A nanobody against a RelE/ParE family toxin

The target is a bacterial toxin of the RelE/ParE family, from a type II toxin-antitoxin system. The binder is a nanobody, numbered sequentially along its chain rather than by an antibody scheme. All structures and effects on binding here are computed predictions, not measurements.

Target sequence: MPIIYKIHLARNAERDIEYIFAYLMRERPSAAAKFIYKLEASPARLNYNPARFPKIRERTTRRHTYRRFLFLSYRLVYRIHRNKVLLLRVFHQAQLLRDLE

Starting design: QVQLVESGGGLVQAGASLRLSCAASGSDLSIFLGTMGWYRQAPGKQRELVAAINNLNGKTNYADSVKGRFTISRDRAKNMVYLQMNSLKPEDTAVYYCNFYLNSYLGVENSWGQGTQVTVSS

This is the structural model for those sequences.
């Protein structure tokens, strides 16, 4: 049976998005627009069967399962909790994962 | 679709102040990324932009007729946008509408509230 998940945006993900957008606006405004444009599509990809995307490779101290969705050069890190997908962080693919929650 | 509810309109004397509020509900990500603002429409006139704010970076834009008198602000934690209207003039009399705009991969969203009446008497 298909389950439709509600997408929730965590505070740290908000801060990541703010930082990336501000950086891109200074350097390449067209890339900033594309970042927002592609990022907005991620709820439509995660509200159904969100477990289909890979777990992160990094070891974490928390006992949660963390997964990632790739777009452009970024990772959107999330976890599933009941009927919600919690969007936790947005990292450039080369960044080390820190402070997921 | 993002849903918008305005409040704070009323009847005031020229020179007075009012504060309009707009509550947004729906997709947290859409609201976080979008632009919210206020438009107004007086009888017999076209709807015109009053003020807008980009929720992500806080950048604002104002109609010339309200600069220095009106201030738009946001509370991102509450998904609220406010319009502080000072030194009100009879010319400010209109129905004020909250607006949400987002252009994304999924298409363009351009959502409107029901409107709130502001009447400024001399």
């Amino acid at each position: 049976m298909p389950i439709i998940y509600k997408i929730h945006l965590a505070r740290n993900a908000e801060r990541d998005i703010e930082y990336i957008f501000a950086y891109l606006m200074r350097e390449r405004p067209s890339a900033a627009a594309k970042f927002i444009y592609k990022l907005e599509a991620s709820p439509a990809r995660l509200n159904y069967n969100p477990a289909r995307f890979p777990k992160i490779r990094e070891r974490t101290t928390r006992r949660h399962t963390y997964r990632r969705f790739l777009f452009l050069s970024y990772r959107l890190v999330y976890r599933i909790h009941r009927n919600k997908v919690l969007l936790l962080r947005v990292f450039h693919q080369a960044q080390l994962l820190r402070d997921l929650e | 679709q993002v849903q918008l509810v305005e409040s704070g309109g009323g009847l005031v004397q020229a020179g007075a102040s009012l504060r309009l509020s707009c509550a947004a509900s729906g997709s947290d990500l859409s609201i976080f990324l979008g632009t919210m603002g206020w438009y107004r429409q007086a009888p017999g006139k076209q709807r015109e932009l009053v003020a807008a704010i980009n929720n992500l970076n806080g950048k604002t834009n104002y109609a010339d007729s309200v600069k220095g008198r009106f201030t738009i602000s946001r509370d991102r934690a509450k998904n609220m946008v406010y319009l502080q209207m000072n030194s009100l003039k009879p010319e400010d009399t209109a129905v004020y509408y909250c607006n949400f705009y987002l252009n994304s991969y999924l298409g363009v969203e351009n959502s409107w509230g029901q409107g709130t009446q502001v009447t400024v008497s001399s």

The starting design sits across a target strand bearing H8 and L9 and the helical stretches from E14 to F21 and I36 to P43. The binder's CDR1 loop places L29, F32 and L33 against this largely hydrophobic surface. In CDR2, L56 and N57 meet the target's F21, while CDR3 lies along the target's Y37, E40, A41 and A44. Framework residue R76 forms a salt bridge with the target's E18.

Each variant is compared with the template, the best design so far. Replacements are always in the binder, and the residues they touch are the target's unless stated otherwise.

1. The first replacement is L to T at position 29, where leucine rests against L9, L39 and P43. What it does, in the prediction, is reduce binding sharply. No reliable pose emerges. Threonine is shorter and partly polar, and probably cannot fill this hydrophobic site.

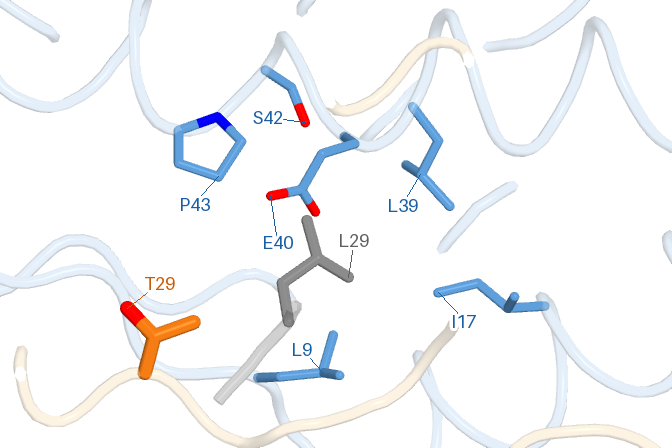
L to T at position 29, overlaid on the template's pose near L9, L39 and P43, with the old side chain gray, the new one orange and target residues blue. Each close-up shows one of several predicted models, with close polar atoms joined by dashes; the text goes by what most predictions agree on, which may be fewer bonds.

2. This variant combines L to V at position 56 with L to N at position 102. The first leucine touches I17, E18 and F21, and the second E40. Versus the template, it is predicted to be much the weaker binder. Its placement is uncertain. Both replacements remove nonpolar surface, and their effects cannot be separated.

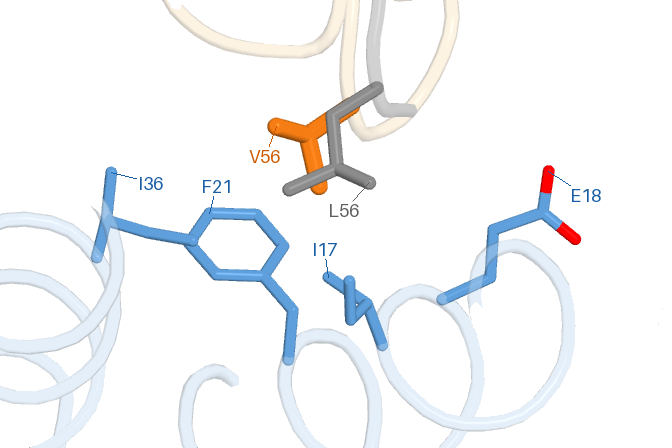
L to V at position 56, overlaid on the template's pose near I17, E18, F21 and I36.

3. S to Y at position 104 changes a CDR3 serine lying against E40. Computation places the variant about level with the template, which is retained. Tyrosine also meets E40, while the binder's Y105 loses A41. The ring seems to add nothing useful.

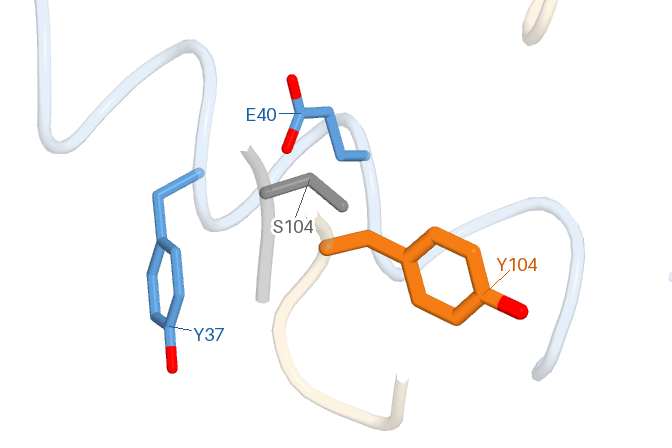
S to Y at position 104, with Y37 and E40.

4. D to E at position 28 lengthens a CDR1 side chain that hydrogen-bonds to H8. Under this replacement, the interface is expected to become stronger. Glutamate keeps that bond, packs against H8 and adds a hydrogen bond to the backbone of L9. The extra methylene probably supplies the reach. This variant becomes the template.

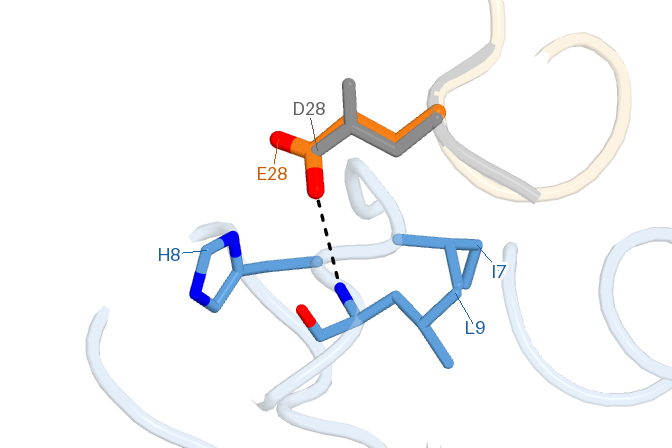
D to E at position 28, with I7, H8 and L9.

5. F to M at position 32 comes with L to Y at position 106. The phenylalanine covers L9, E14, I17 and E18, and the leucine touches A44. The pair's predicted effect is to reduce binding. M32 misses E18, though Y106 gains a hydrogen bond to the backbone of A41 and R76 a salt bridge with E14. The binder's L29 loses L9, and Y105 its backbone bond to Y37. These losses may outweigh the gains, but neither replacement can be singled out.

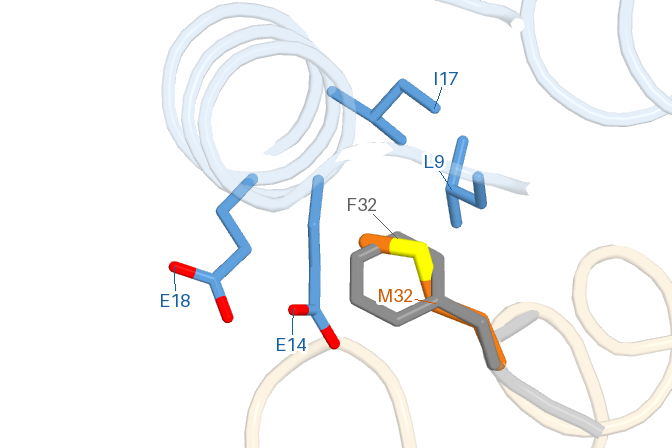
F to M at position 32, with L9, E14, I17 and E18.

6. S to L at position 30 replaces a CDR1 serine that hydrogen-bonds to E40. Versus the template, the variant is probably a far weaker binder. The model finds no dependable pose. Leucine cannot make that bond, which this template may rely on.

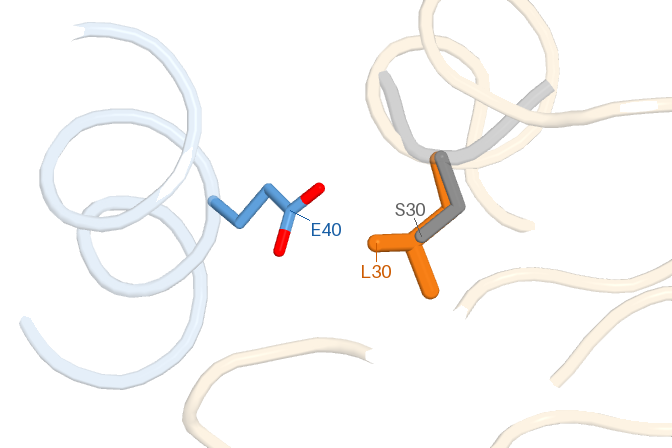
S to L at position 30, beside E40.

7. S to V at position 104 alters a serine that now both touches and hydrogen-bonds to E40. The prediction puts it roughly level with the template, which stays. Valine keeps only the packing, the binder's Y105 loses its contact with A41 and backbone bond to Y37, and the binder's E109 approaches the like-charged E40. The contacts do not explain why this costs so little.

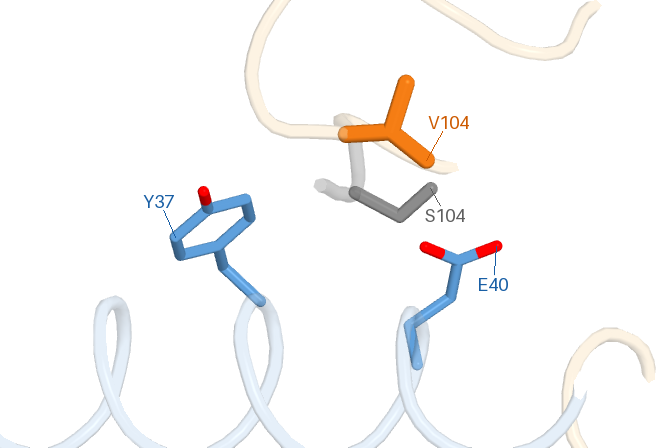
S to V at position 104, with Y37 and E40.

8. L to K at position 102 accompanies S to G at position 104. Both old residues contact E40, the serine with a hydrogen bond. Under these replacements, the modelled interface becomes stronger. K102 forms a salt bridge with E40, G104 only grazes Y37 and E40, and the binder's Y105 now packs on E40 and bonds to it through its backbone. Gone are the bonds from S30 to E40 and from Y105 to Y37, and L33's contact with L39. Charge pairing and a more pliable loop may both contribute. Both replacements enter the template.

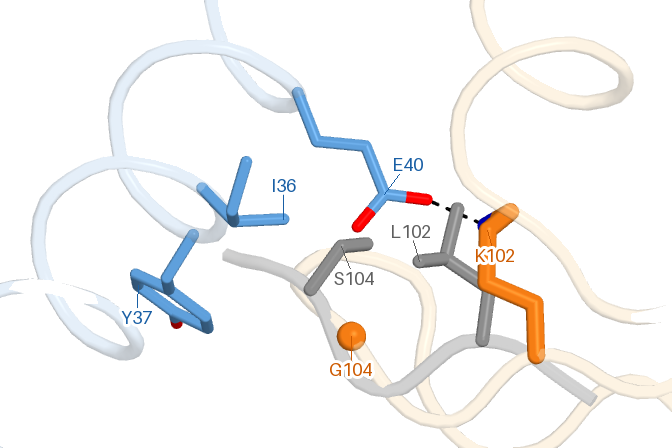
L to K at position 102 and S to G at position 104, with I36, Y37 and E40.

9. S to L at position 30 returns, in a template where the serine has no lasting target contact. What it does here is boost predicted binding. Leucine makes no lasting contact either, so the contacts leave the gain unexplained. The contrast with variant 6 suggests that the serine became dispensable once E40 had other partners. L30 is carried forward.

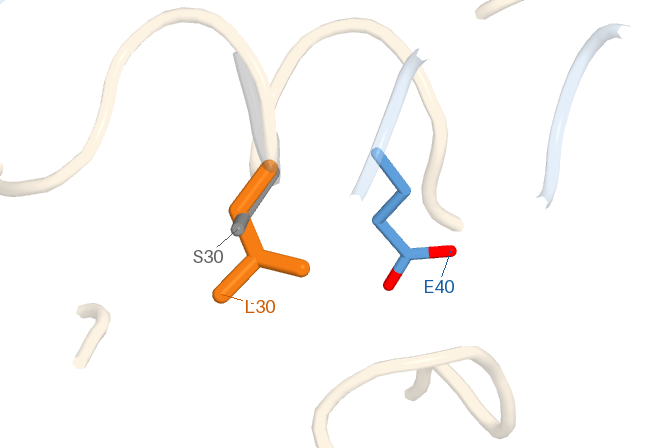
S to L at position 30, with E40.

10. L to M at position 56 is paired with G to Y at position 104. The leucine now lies against E18, F21 and I36, and the glycine brushes Y37 and E40. Versus the template, this is expected to be a much weaker binder. M56 loses I36, and Y104 presses on E40. Poorer fit at either position could be responsible.

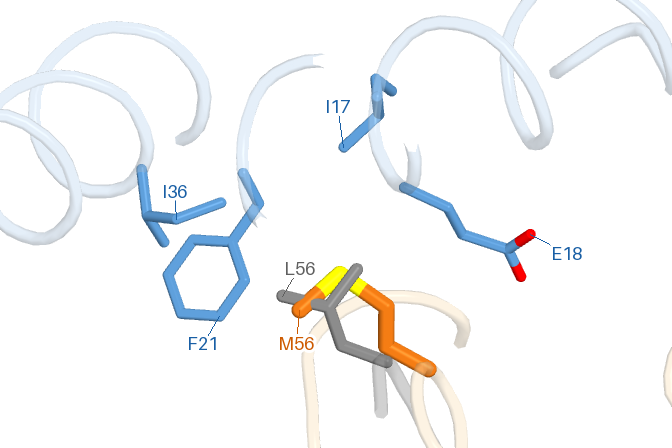
L to M at position 56, with I17, E18, F21 and I36.

11. K to R at position 59 changes a CDR2 residue with no persistent target contact. The computed result is about level with the template, so lysine stays. Arginine keeps the charge and likewise finds no partner, which probably accounts for the indifference.

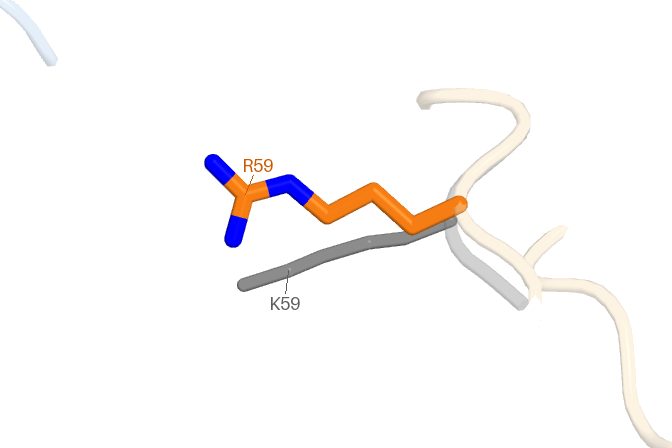
K to R at position 59, with no target residue close enough to draw.

12. L to P at position 33 comes with G to S at position 104. The leucine contacts I36 and E40, and the glycine skims Y37 and E40. Under this pair, the interface is predicted to become far weaker. No trustworthy pose results. Proline may distort CDR1, but the serine could share the blame.

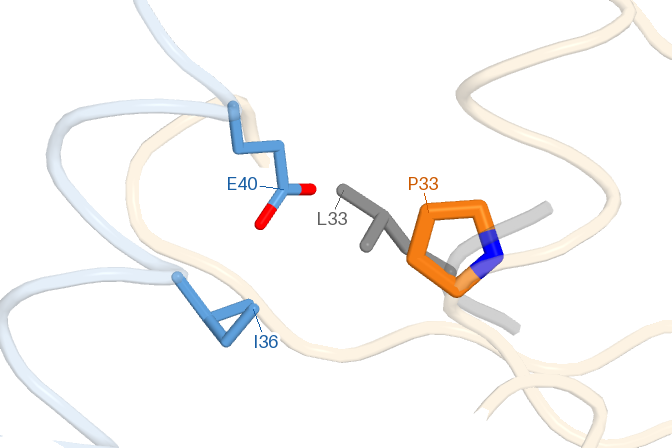
L to P at position 33, overlaid on the template's pose near I36 and E40.

13. V to I at position 108 enlarges a CDR3 residue that makes no steady contact. Its predicted effect is to leave binding essentially as it was, and valine is kept. Isoleucine also stays clear of the target, and the binder's R76 gains packing against E18 without evident benefit.

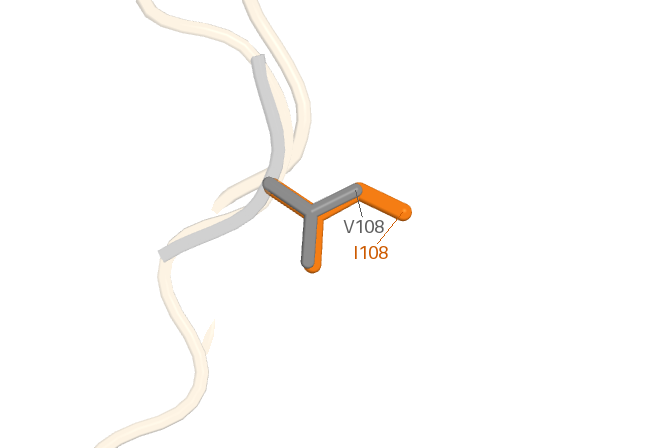
V to I at position 108, with no target residue close enough to draw.

14. L to F at position 33 puts a ring where leucine meets I36 and E40. Versus the template, the variant is probably much the weaker binder. Phenylalanine reaches I17 and L39 as well, but the binder's L29 loses L39, L56 loses E18, and Y105 no longer packs on E40. The ring appears to gain its contacts by displacing other residues.

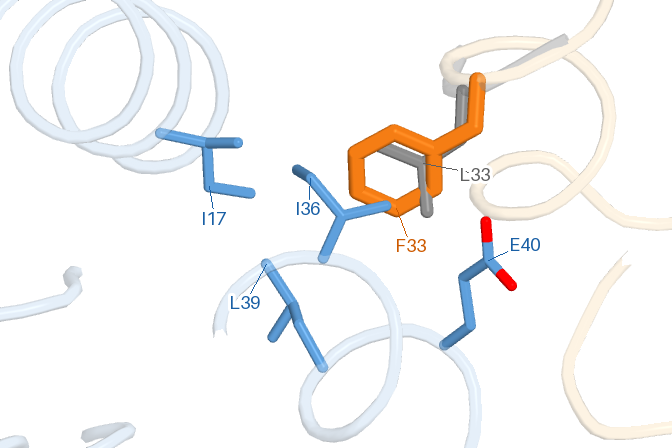
L to F at position 33, with I17, I36, L39 and E40.

15. L to G at position 29 removes the side chain that sits against L9, L39 and P43. Modelling places the variant far below the template. No convincing pose is found. Together with variant 1, this suggests that the leucine is a hydrophobic anchor.

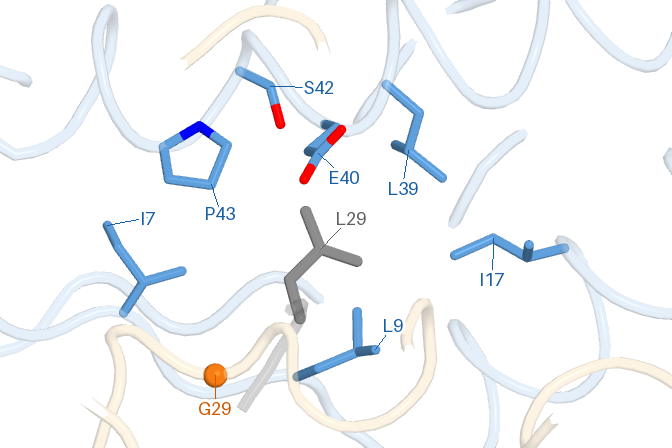
L to G at position 29, with L9, L39, P43 and nearby target residues.

16. L to Y at position 56 enlarges the residue lying against E18, F21 and I36. Under this replacement, the interface is expected to become much weaker. The binder has no well-defined placement. Tyrosine may be too bulky for the space.

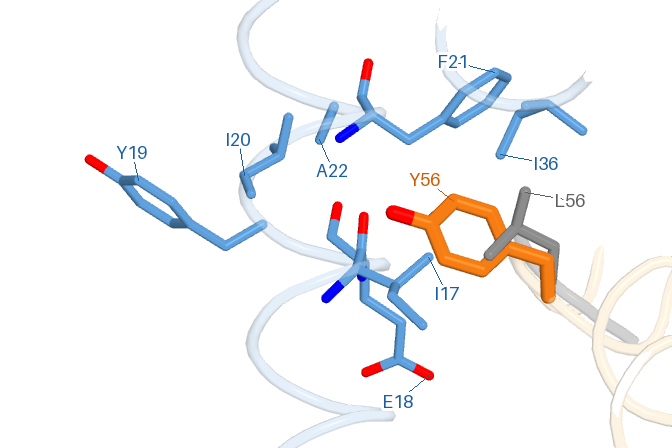
L to Y at position 56, overlaid on the template's pose near I17 to A22 and I36.

17. G to N at position 104 adds a side chain where glycine scarcely meets Y37 and E40. What this does, by prediction, is reduce binding. Asparagine lies against E40. Tyrosine and valine were tolerated here earlier, so any preference for glycine may belong to the loop as arranged with K102.

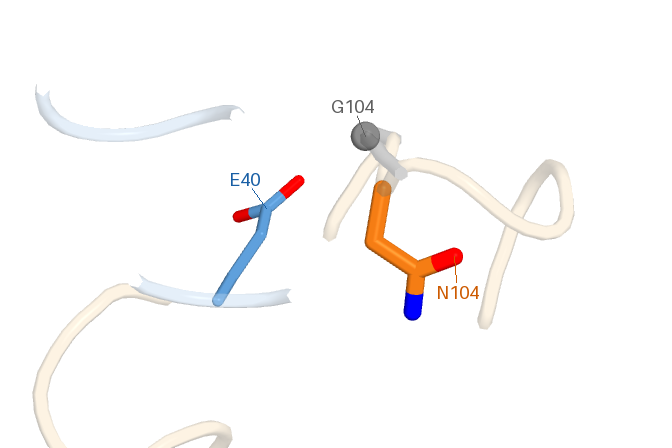
G to N at position 104, beside E40.

18. L to A at position 56 trims the side chain touching E18, F21 and I36. Versus the template, it is predicted to be a far weaker binder. The pose changes, and alanine holds no steady contact. Since both smaller and larger residues fare badly, the site probably selects for leucine's shape.

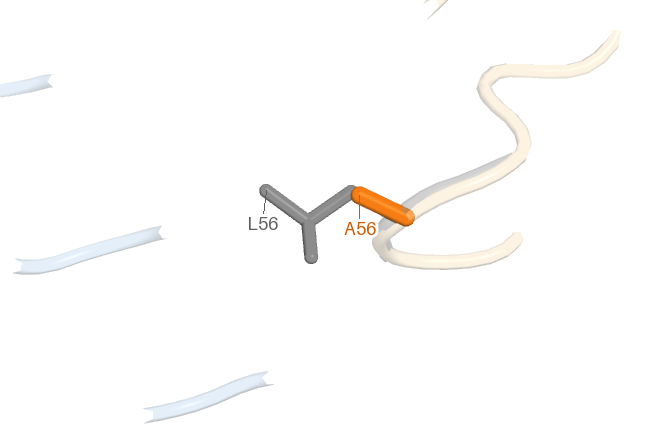
L to A at position 56, with the template overlaid on the variant's pose and no target residue close enough to draw.

The best design is variant 9, which carries E28, L30, K102 and G104. It is predicted to bind far better than the starting design, although confidence in its modelled interface is only moderate.

Final design: QVQLVESGGGLVQAGASLRLSCAASGSELLIFLGTMGWYRQAPGKQRELVAAINNLNGKTNYADSVKGRFTISRDRAKNMVYLQMNSLKPEDTAVYYCNFYKNGYLGVENSWGQGTQVTVSS

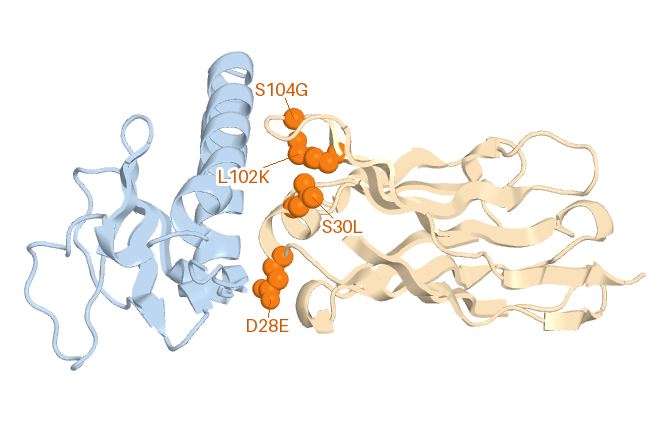
The final complex, with the target pale blue, the binder pale orange and the side chains that differ from the start as orange spheres.

The predictions favor a closely fitted hydrophobic core: binder L29 against the target's L9, L39 and P43, L33 against I36 and E40, and L56 against E18, F21 and I36. F32 covers L9, E14, I17 and E18, though it was never replaced alone. Around this core, they favor glutamate at position 28, long enough to reach both H8 and the L9 backbone, and lysine at 102 facing E40, together with glycine at 104. Y105 lies along Y37, E40 and A41, and R76 pairs with E18. Leucine at 30 is favored only in the template where serine no longer bonds to E40, and conservative changes at 59 and 108 make little difference. The changes to avoid are shrinking positions 29 or 56, placing aromatic rings at 33 or 56, and putting asparagine at 104 alongside K102.